# Minibinder design review: bacterial AraC effector-binding domain-containing protein

Target sequence: MKVTDKAEIIQWPATHYVYIEKIGPFQETAPKAWQELHAGLAGIANDMKLKGFMSLYKVQPQMLYCAGVAVQEKPEKLPDGFKYMRFEGGKYSRYTMTGSYANLPEACGMIFSSFEKSAAPMRDDFFIENYVNDPKTTPEEQLVTEILIPTK

Starting binder: SAADDDEAMDEFFAIVRALARNPDDPDARAAMDALIERARRNPDSRVLRVLGEPLEWLRDHIDEPGFSVAEAGRDFALFFLYIYLLRKQ

Backbone model:
Amino acid sequence: MKVTDKAEIIQWPATHYVYIEKIGPFQETAPKAWQELHAGLAGIANDMKLKGFMSLYKVQPQMLYCAGVAVQEKPEKLPDGFKYMRFEGGKYSRYTMTGSYANLPEACGMIFSSFEKSAAPMRDDFFIENYVNDPKTTPEEQLVTEILIPTK
Amino acid sequence: SAADDDEAMDEFFAIVRALARNPDDPDARAAMDALIERARRNPDSRVLRVLGEPLEWLRDHIDEPGFSVAEAGRDFALFFLYIYLLRKQ
């Protein structure tokens, strides 16, 4: 496992985000949201270009989880249960973990400890977990996951 | 205490890693059960309660056909934002 110990400050671009939203404990909501997202992707009527998969989430005032995909343009029609938003993005502190998803709990602990030490002020906005490469075609030791903390 | 919370988180990490390598690892299974029980005995510890829920979920699902501990680890990572916020209290 490799985890960056300093953030890269980036501007997350405005994004056409198509997603399943769930409220509740993430161990229950995240797998259900991803299952529903993948089950419904075949129902997108157009040959819509997918630009990446990411979760957007908040912990306050309640645990809110979005499993979603960035698309090239606002879709005209969505499968039942799917939502769309133009996610505005903004300034983020980006940390990167390389390795199996089994390492993500520890990696996130290290990342939040590093973020706390940086004293960067946090914005009240979505956190982003960006899945850079596809687990179906990438050896798990080469998986890249970005953790983005909304910063001022 | 903050030291007890750090120890519990380290144990959680070790359990997830060991079960991802071998879901039938008897030492990892025993450690999981012990941490779940520790969380039950310490209801005033916000950190232990937050760790206990994903571990109970893992115990209940780990023997299902096709279950992936590594993918469950991905989902558990989100709790560490919540733990971070609790520790700032």
């Amino acid at each position: 496992m490799k985890v960056t110990d300093k953030a890269e400050i980036i501007q997350w671009p405005a994004t056409h985000y198509v997603y399943i939203e769930k409220i509740g404990p993430f161990q229950e909501t995240a797998p259900k949201a991803w299952q529903e997202l993948h089950a419904g992707l075949a129902g997108i009527a157009n040959d819509m270009k997918l630009k990446g998969f990411m979760s957007l989430y908040k912990v306050q005032p309640q645990m809110l989880y979005c499993a979603g995909v960035a698309v090239q343009e606002k879709p005209e029609k969505l499968p039942d249960g799917f939502k769309y938003m133009r996610f505005e993005g903004g300034k983020y502190s980006r940390y990167t973990m390389t390795g199996s998803y089994a390492n993500l709990p520890e990696a996130c602990g290290m990342i939040f400890s590093s973020f706390e030490k940086s004293a960067a002020p946090m914005r009240d906005d979505f956190f982003i977990e960006n899945y850079v490469n596809d687990p179906k075609t990438t050896p798990e030791e080469q998986l890249v996951t970005e953790i983005l903390i909304p910063t001022k | 205490s903050a030291a007890d919370d750090d120890e519990a988180m380290d144990e959680f990490f070790a359990i997830v890693r060991a079960l991802a390598r071998n879901p039938d690892d008897p030492d990892a299974r025993a450690a999981m059960d012990a941490l779940i029980e520790r969380a039950r005995r310490n209801p005033d510890s916000r950190v232990l309660r937050v760790l206990g829920e994903p571990l109970e979920w893992l115990r209940d699902h780990i023997d299902e056909p096709g279950f992936s501990v590594a993918e469950a680890g991905r989902d558990f990572a989100l709790f560490f934002l919540y733990i971070y916020l609790l520790r700032k209290q």

All structures and changes in binding described here are computed, and none has been checked by experiment.

## 1. p.Ala70Leu/p.Phe80Leu

Under p.Ala70Leu/p.Phe80Leu, interaction with the target is predicted to be disfavoured. In the starting parent, both binder positions lie on helix 4: Ala70 rests against target Ala102 and shares a backbone hydrogen bond with it, while Phe80 covers target Pro105 and Cys108. Leucine might crowd the first site or cover the second less well, but the mutant cannot be placed reliably on the target, so the cause stays open. The parent is kept.

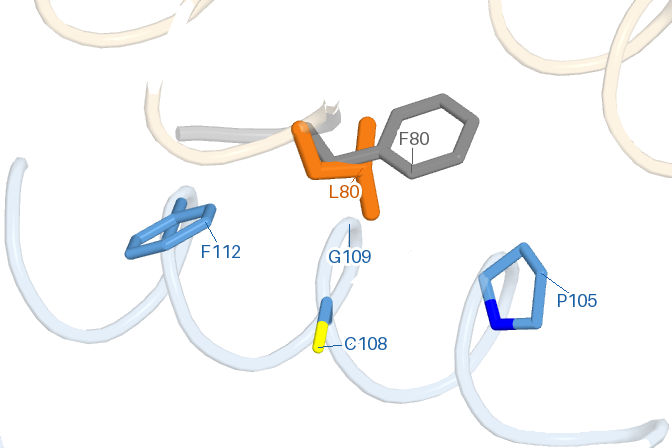
Binder p.Phe80Leu, with the old side chain in gray, the new one in orange, and target Pro105, Cys108, Gly109 and Phe112 in blue. Only one of the repeated predictions is pictured each time, with dashes for its possible hydrogen bonds; a bond that most other predictions lack is treated as absent in the text.

## 2. p.Arg74Asn

For p.Arg74Asn against this target, the prediction is unfavourable. Binder Arg74, on helix 4, lies along target Tyr101, Leu104 and Tyr131, and its backbone hydrogen-bonds to that of Tyr101. Asparagine is probably too short to span this largely aromatic surface, although there is no dependable model of the mutant complex to confirm it. Arg74 stays.

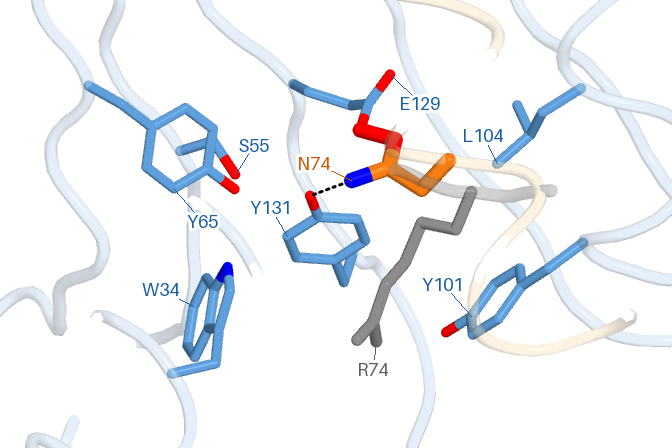
Binder p.Arg74Asn among target Trp34, Tyr101, Leu104 and Tyr131.

## 3. p.Asp75Phe

With p.Asp75Phe, the binder is expected to bind the target far more readily. Asp75, on helix 4, touches target Ala30, whereas phenylalanine extends across both Ala30 and Pro31. The likely benefit is that a nonpolar patch now meets a hydrophobic ring instead of a carboxylate, which is costly to strip of water.

Nearby, binder Arg74 gains contact with target Trp34 and a hydrogen bond to Tyr131, and binder Trp57 bonds to the backbone of target Gln27. Binder Ala70, Phe76 and Leu85 give up packing against target Ala102, Gln27 and Val59, respectively. This mutant becomes the parent.

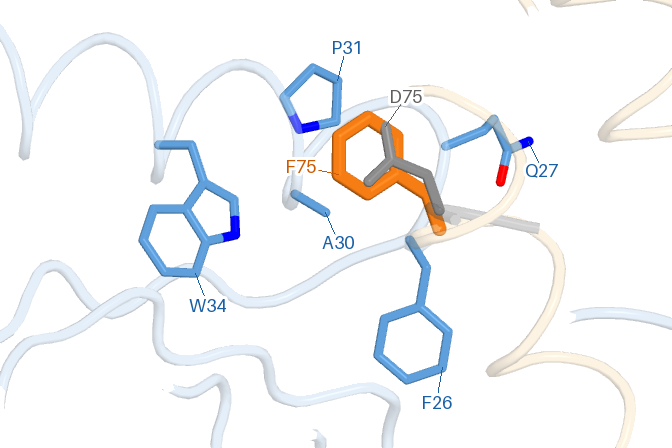
Binder p.Asp75Phe beside target Ala30, Pro31 and Trp34.

## 4. p.Ala70Asp/p.Leu78Ala

The p.Ala70Asp/p.Leu78Ala pair is predicted to leave the binder much less able to bind. Binder Ala70 only grazes the target in this parent, and aspartate there brings a negative charge close to target Glu140. Binder Leu78, also on helix 4, sits against target Phe26, Tyr57 and Tyr65, and alanine no longer reaches Tyr65. Charge repulsion is a plausible cause and reduced packing may add to it, but their shares cannot be separated. Neither mutation is kept.

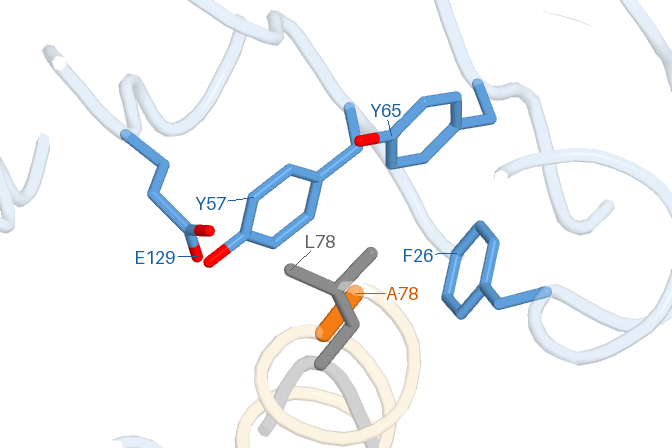
Binder p.Leu78Ala facing target Phe26, Tyr57 and Tyr65.

## 5. p.Phe80Met

According to the model, p.Phe80Met likely has little effect on binding. Binder Phe80 contacts target Pro105 in this parent. Methionine holds that contact and also reaches Cys108 and Phe112, while binder Phe12 loses its own contact with Pro105. A flexible hydrophobic chain seems an adequate substitute for the ring, without being an advantage. The parent is unchanged.

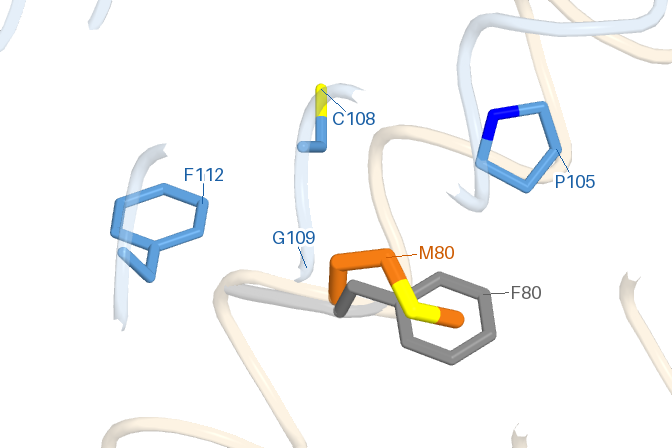
Binder p.Phe80Met near target Pro105, Cys108 and Phe112.

## 6. p.Arg74Lys/p.Phe79Arg

Under p.Arg74Lys/p.Phe79Arg, the modelled interaction is strongly disfavoured. Lysine at binder position 74 still lies against target Tyr101, Leu104 and Tyr131, but lacks arginine's contact with Trp34 and its hydrogen bond to Tyr131. Further along helix 4, Phe79 fits against target Phe26, Gln27 and Met63, which arginine only skims. Losing either the flat guanidinium group or the aromatic ring could account for the drop. Both mutations are discarded.

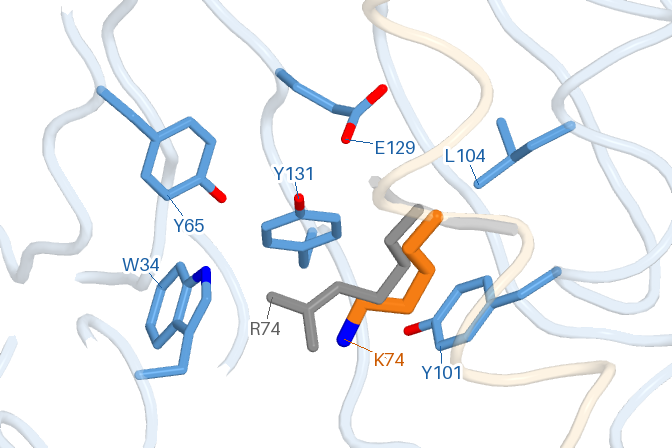
Binder p.Arg74Lys with target Trp34, Tyr101, Leu104 and Tyr131.

## 7. p.Ala20Gly/p.Phe79Arg

Carrying p.Ala20Gly/p.Phe79Arg, the binder is predicted to bind far less readily. Position 20, on binder helix 1, hardly meets target Ala102 as either alanine or glycine. Binder Arg79 hydrogen-bonds to target Gln27 but forfeits the ring's packing, and the bond from binder Trp57 to the Gln27 backbone disappears.

This mutant and the previous one share p.Phe79Arg, which suggests that a charged group suits the surface around target Phe26 and Met63 poorly. Neither isolates it, however, and glycine may also loosen helix 1. The parent stands.

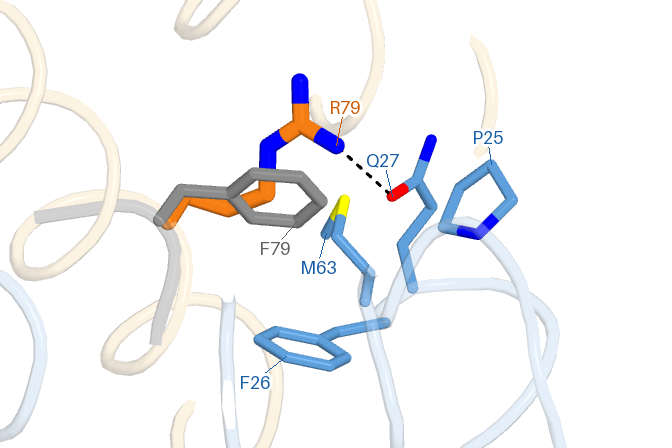
Binder p.Phe79Arg next to target Pro25, Phe26, Gln27 and Met63.

## 8. p.Tyr84Asn

The p.Tyr84Asn mutation is expected to leave the binder less able to bind. Tyr84, near the end of helix 4, leans on target Phe112 and Glu116, while asparagine reaches only Phe112. Binder Lys88 still touches Glu116 but loses its salt bridge to it. A small amide probably covers too little of this target helix, and Tyr84 is retained.

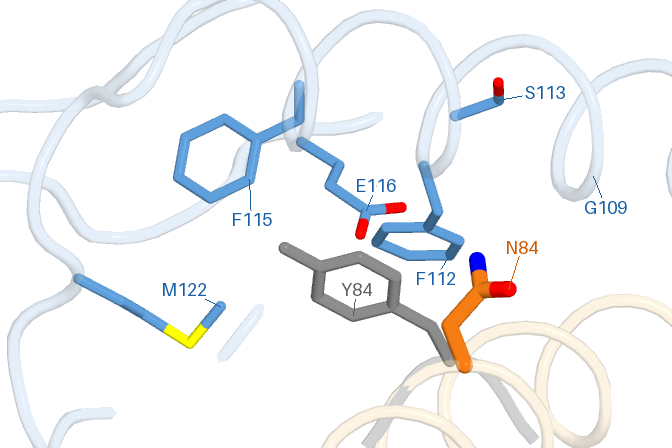
Binder p.Tyr84Asn opposite target Phe112, Glu116 and Met122.

## 9. p.Leu78Gln

Going by the model, p.Leu78Gln likely leaves binding about where it is. Glutamine preserves the binder's contacts with target Phe26, Tyr57 and Tyr65 and adds a hydrogen bond to target Glu129. That bond may only repay the cost of burying a polar amide among aromatic rings. The parent keeps Leu78.

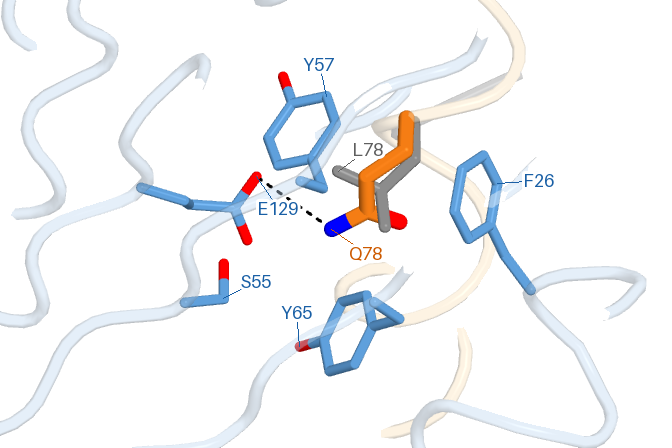
Binder p.Leu78Gln with target Phe26, Tyr57, Tyr65 and Glu129.

## 10. p.Leu78Pro/p.Phe79Tyr

Under p.Leu78Pro/p.Phe79Tyr, interaction with the target is predicted to be favoured. Binder Pro78 touches target Phe26 and Tyr57 but falls short of Tyr65. Binder Tyr79 keeps the ring's packing against target Phe26, Gln27 and Met63, and adds hydrogen bonds to Gln27 and the backbone of Phe26. The backbone bond between binder Ala70 and target Ala102 also returns.

Adding polar bonds while preserving the ring is an attractive explanation, especially as proline usually strains a helix. Still, neither mutation is tested alone, so the credit belongs to the pair. Both pass into the new parent.

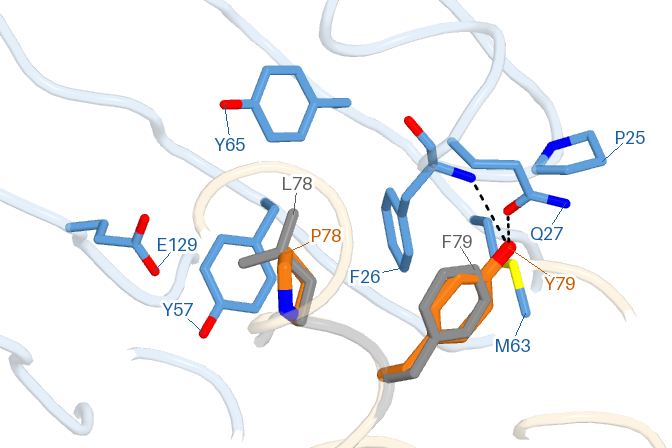
Binder p.Leu78Pro/p.Phe79Tyr against target Phe26, Gln27, Tyr57, Met63 and Tyr65.

## 11. p.Ala77Ile

For p.Ala77Ile, the computed effect on binding is unfavourable. Binder Ala77, in the middle of helix 4, touches target Leu104, and isoleucine extends to Cys108 and Glu129 as well. Meanwhile, binder Arg74 loses contact with Leu104. The branched side chain may displace its neighbours and press nonpolar bulk against a carboxylate, outweighing the added packing. Ala77 stays.

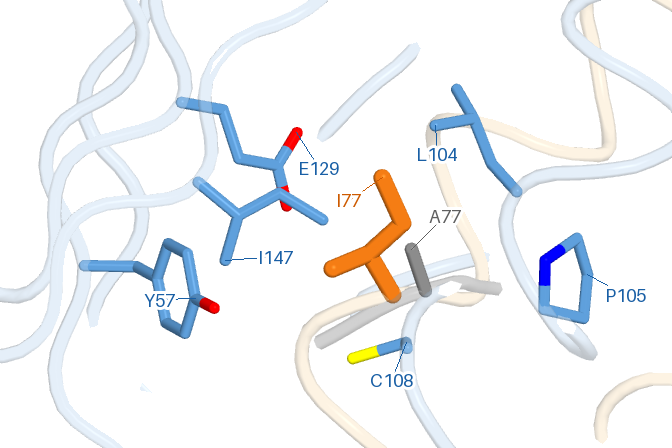
Binder p.Ala77Ile among target Leu104, Cys108 and Glu129.

## 12. p.Phe13Arg

With p.Phe13Arg, the binder is predicted to bind much as before. Phe13, on helix 1, lies over target Pro105 and Glu106. Arginine maintains both contacts and adds a hydrogen bond to the Pro105 backbone. This partly polar site appears to accept either side chain, and the new bond may be offset by the cost of immobilising arginine. The mutation is not carried forward.

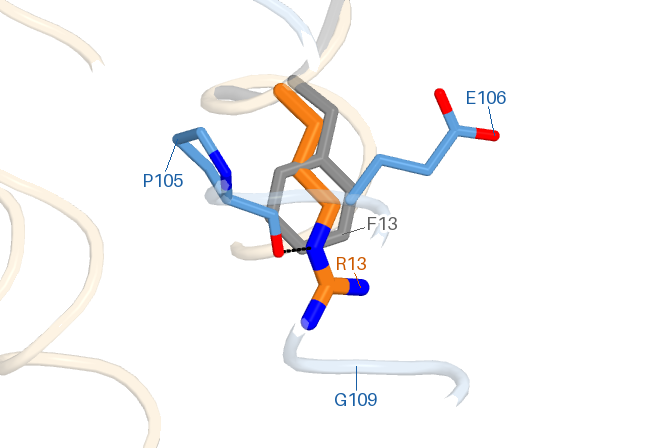
Binder p.Phe13Arg beside target Pro105, Glu106 and Gly109.

## 13. p.Glu53Pro/p.Leu81Phe

The p.Glu53Pro/p.Leu81Phe pair is expected to leave the binder about as able to bind as the parent. Position 53, on binder helix 3, only brushes target Gln27 before and after. Binder Leu81, on helix 4, nestles among target Tyr57, Val59, Phe112 and Phe127. Phenylalanine leaves Val59 but additionally reaches target Cys108, Ile111, Ile147 and Ile149.

The pocket seems to have room for a ring, and the contacts do not explain why filling it brings no net gain. A cost from the proline could be masking a benefit. The parent is kept.

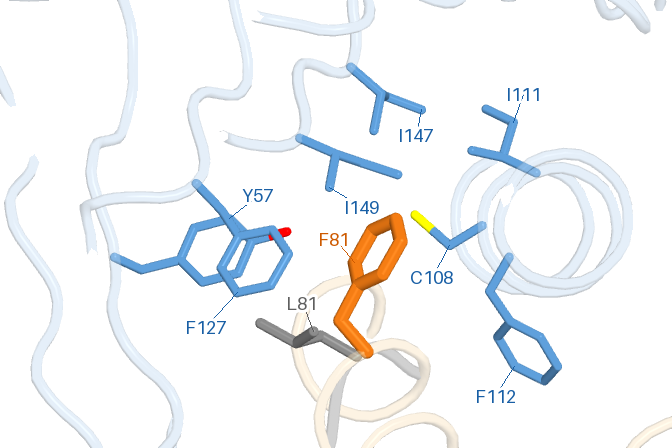
Binder p.Leu81Phe surrounded by target Tyr57, Cys108, Ile111, Phe112, Phe127, Ile147 and Ile149.

## 14. p.Phe12Val/p.Gly73Phe

From what the model says, p.Phe12Val/p.Gly73Phe likely diminishes binding sharply. Phe12, on binder helix 1, rests on target Pro105, whereas valine makes no lasting contact. Gly73, on helix 4, scarcely touches the target, and phenylalanine there meets Pro105. Binder Val16 and Ala70 lose their hold on target Ala102, and binder Trp57 loses its bond to target Gln27.

A ring in place of glycine may wedge the surfaces apart, though shortening residue 12 could also be responsible. Neither mutation is retained.

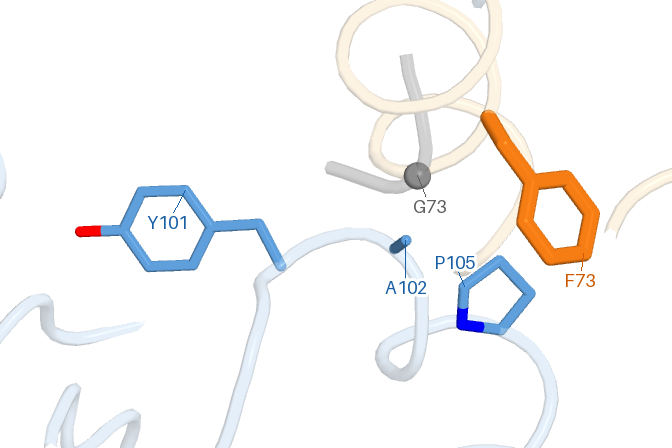
Binder p.Gly73Phe near target Tyr101, Ala102 and Pro105.

## 15. p.Trp57Asn/p.Tyr84Trp

Under p.Trp57Asn/p.Tyr84Trp, binding is computed to be disfavoured. On binder helix 3, Asn57 still touches target Gln27 but lacks tryptophan's hydrogen bond to its backbone. Binder Trp84 keeps tyrosine's contacts with target Phe112 and Met122, adds Phe115, and hydrogen-bonds to Glu116. Elsewhere, the bond between binder Ala70 and target Ala102 is lost. The missing bonds may outweigh the broader ring's packing, or that ring may itself shift helix 4. The parent stands.

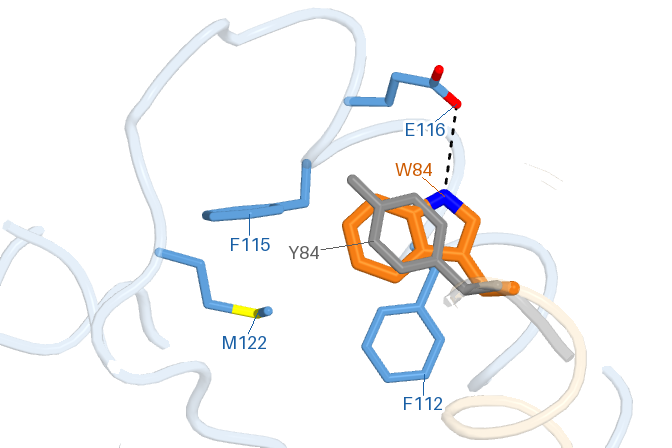
Binder p.Tyr84Trp against target Phe112, Phe115, Glu116 and Met122.

## The best design

Mutant 10 is the best overall, carrying p.Asp75Phe/p.Leu78Pro/p.Phe79Tyr. It is predicted to bind far better than the starting binder, and its interface is modelled with confidence.

Final binder: SAADDDEAMDEFFAIVRALARNPDDPDARAAMDALIERARRNPDSRVLRVLGEPLEWLRDHIDEPGFSVAEAGRFFAPYFLYIYLLRKQ

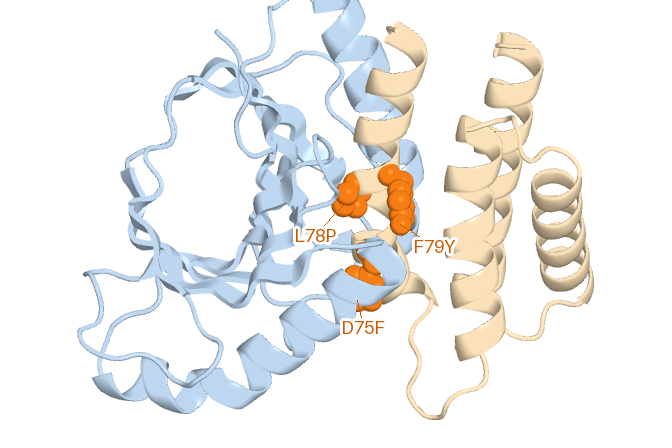
The final complex, with the target in pale blue, the binder in pale orange, and the side chains that differ from the start as orange spheres.

## What this target wants from a binder

The predictions favour a largely hydrophobic face on binder helix 4. The clearest preference is for phenylalanine over aspartate at position 75, covering target Ala30 and Pro31. Position 79 appears to want an aromatic ring against target Phe26, Gln27 and Met63, and does best as a hydrogen-bonding tyrosine paired with Pro78. Leucine and glutamine fare alike at position 78.

The models also favour arginine at binder position 74, along target Trp34, Tyr101 and Tyr131, a small residue at 77, and tyrosine at 84 against target Phe112 and Glu116. Hydrophobic residues at 80 and 81 complete this face, with some latitude in shape. From the flanking helices, binder Trp57 bonds to the backbone of target Gln27, binder Phe12 and Phe13 cover target Pro105, and binder Arg17 forms a salt bridge with target Glu106.

On the binder, the predictions argue against asparagine at 74 or 84 and isoleucine at 77. Arginine at 79, aspartate at 70, a bulky residue at 73 and the loss of Phe12 or Trp57 are also suspect, though that evidence comes only from paired mutations. Extra contacts or hydrogen bonds often leave predicted binding no better, so each is best weighed against the packing it displaces and the polar groups it buries.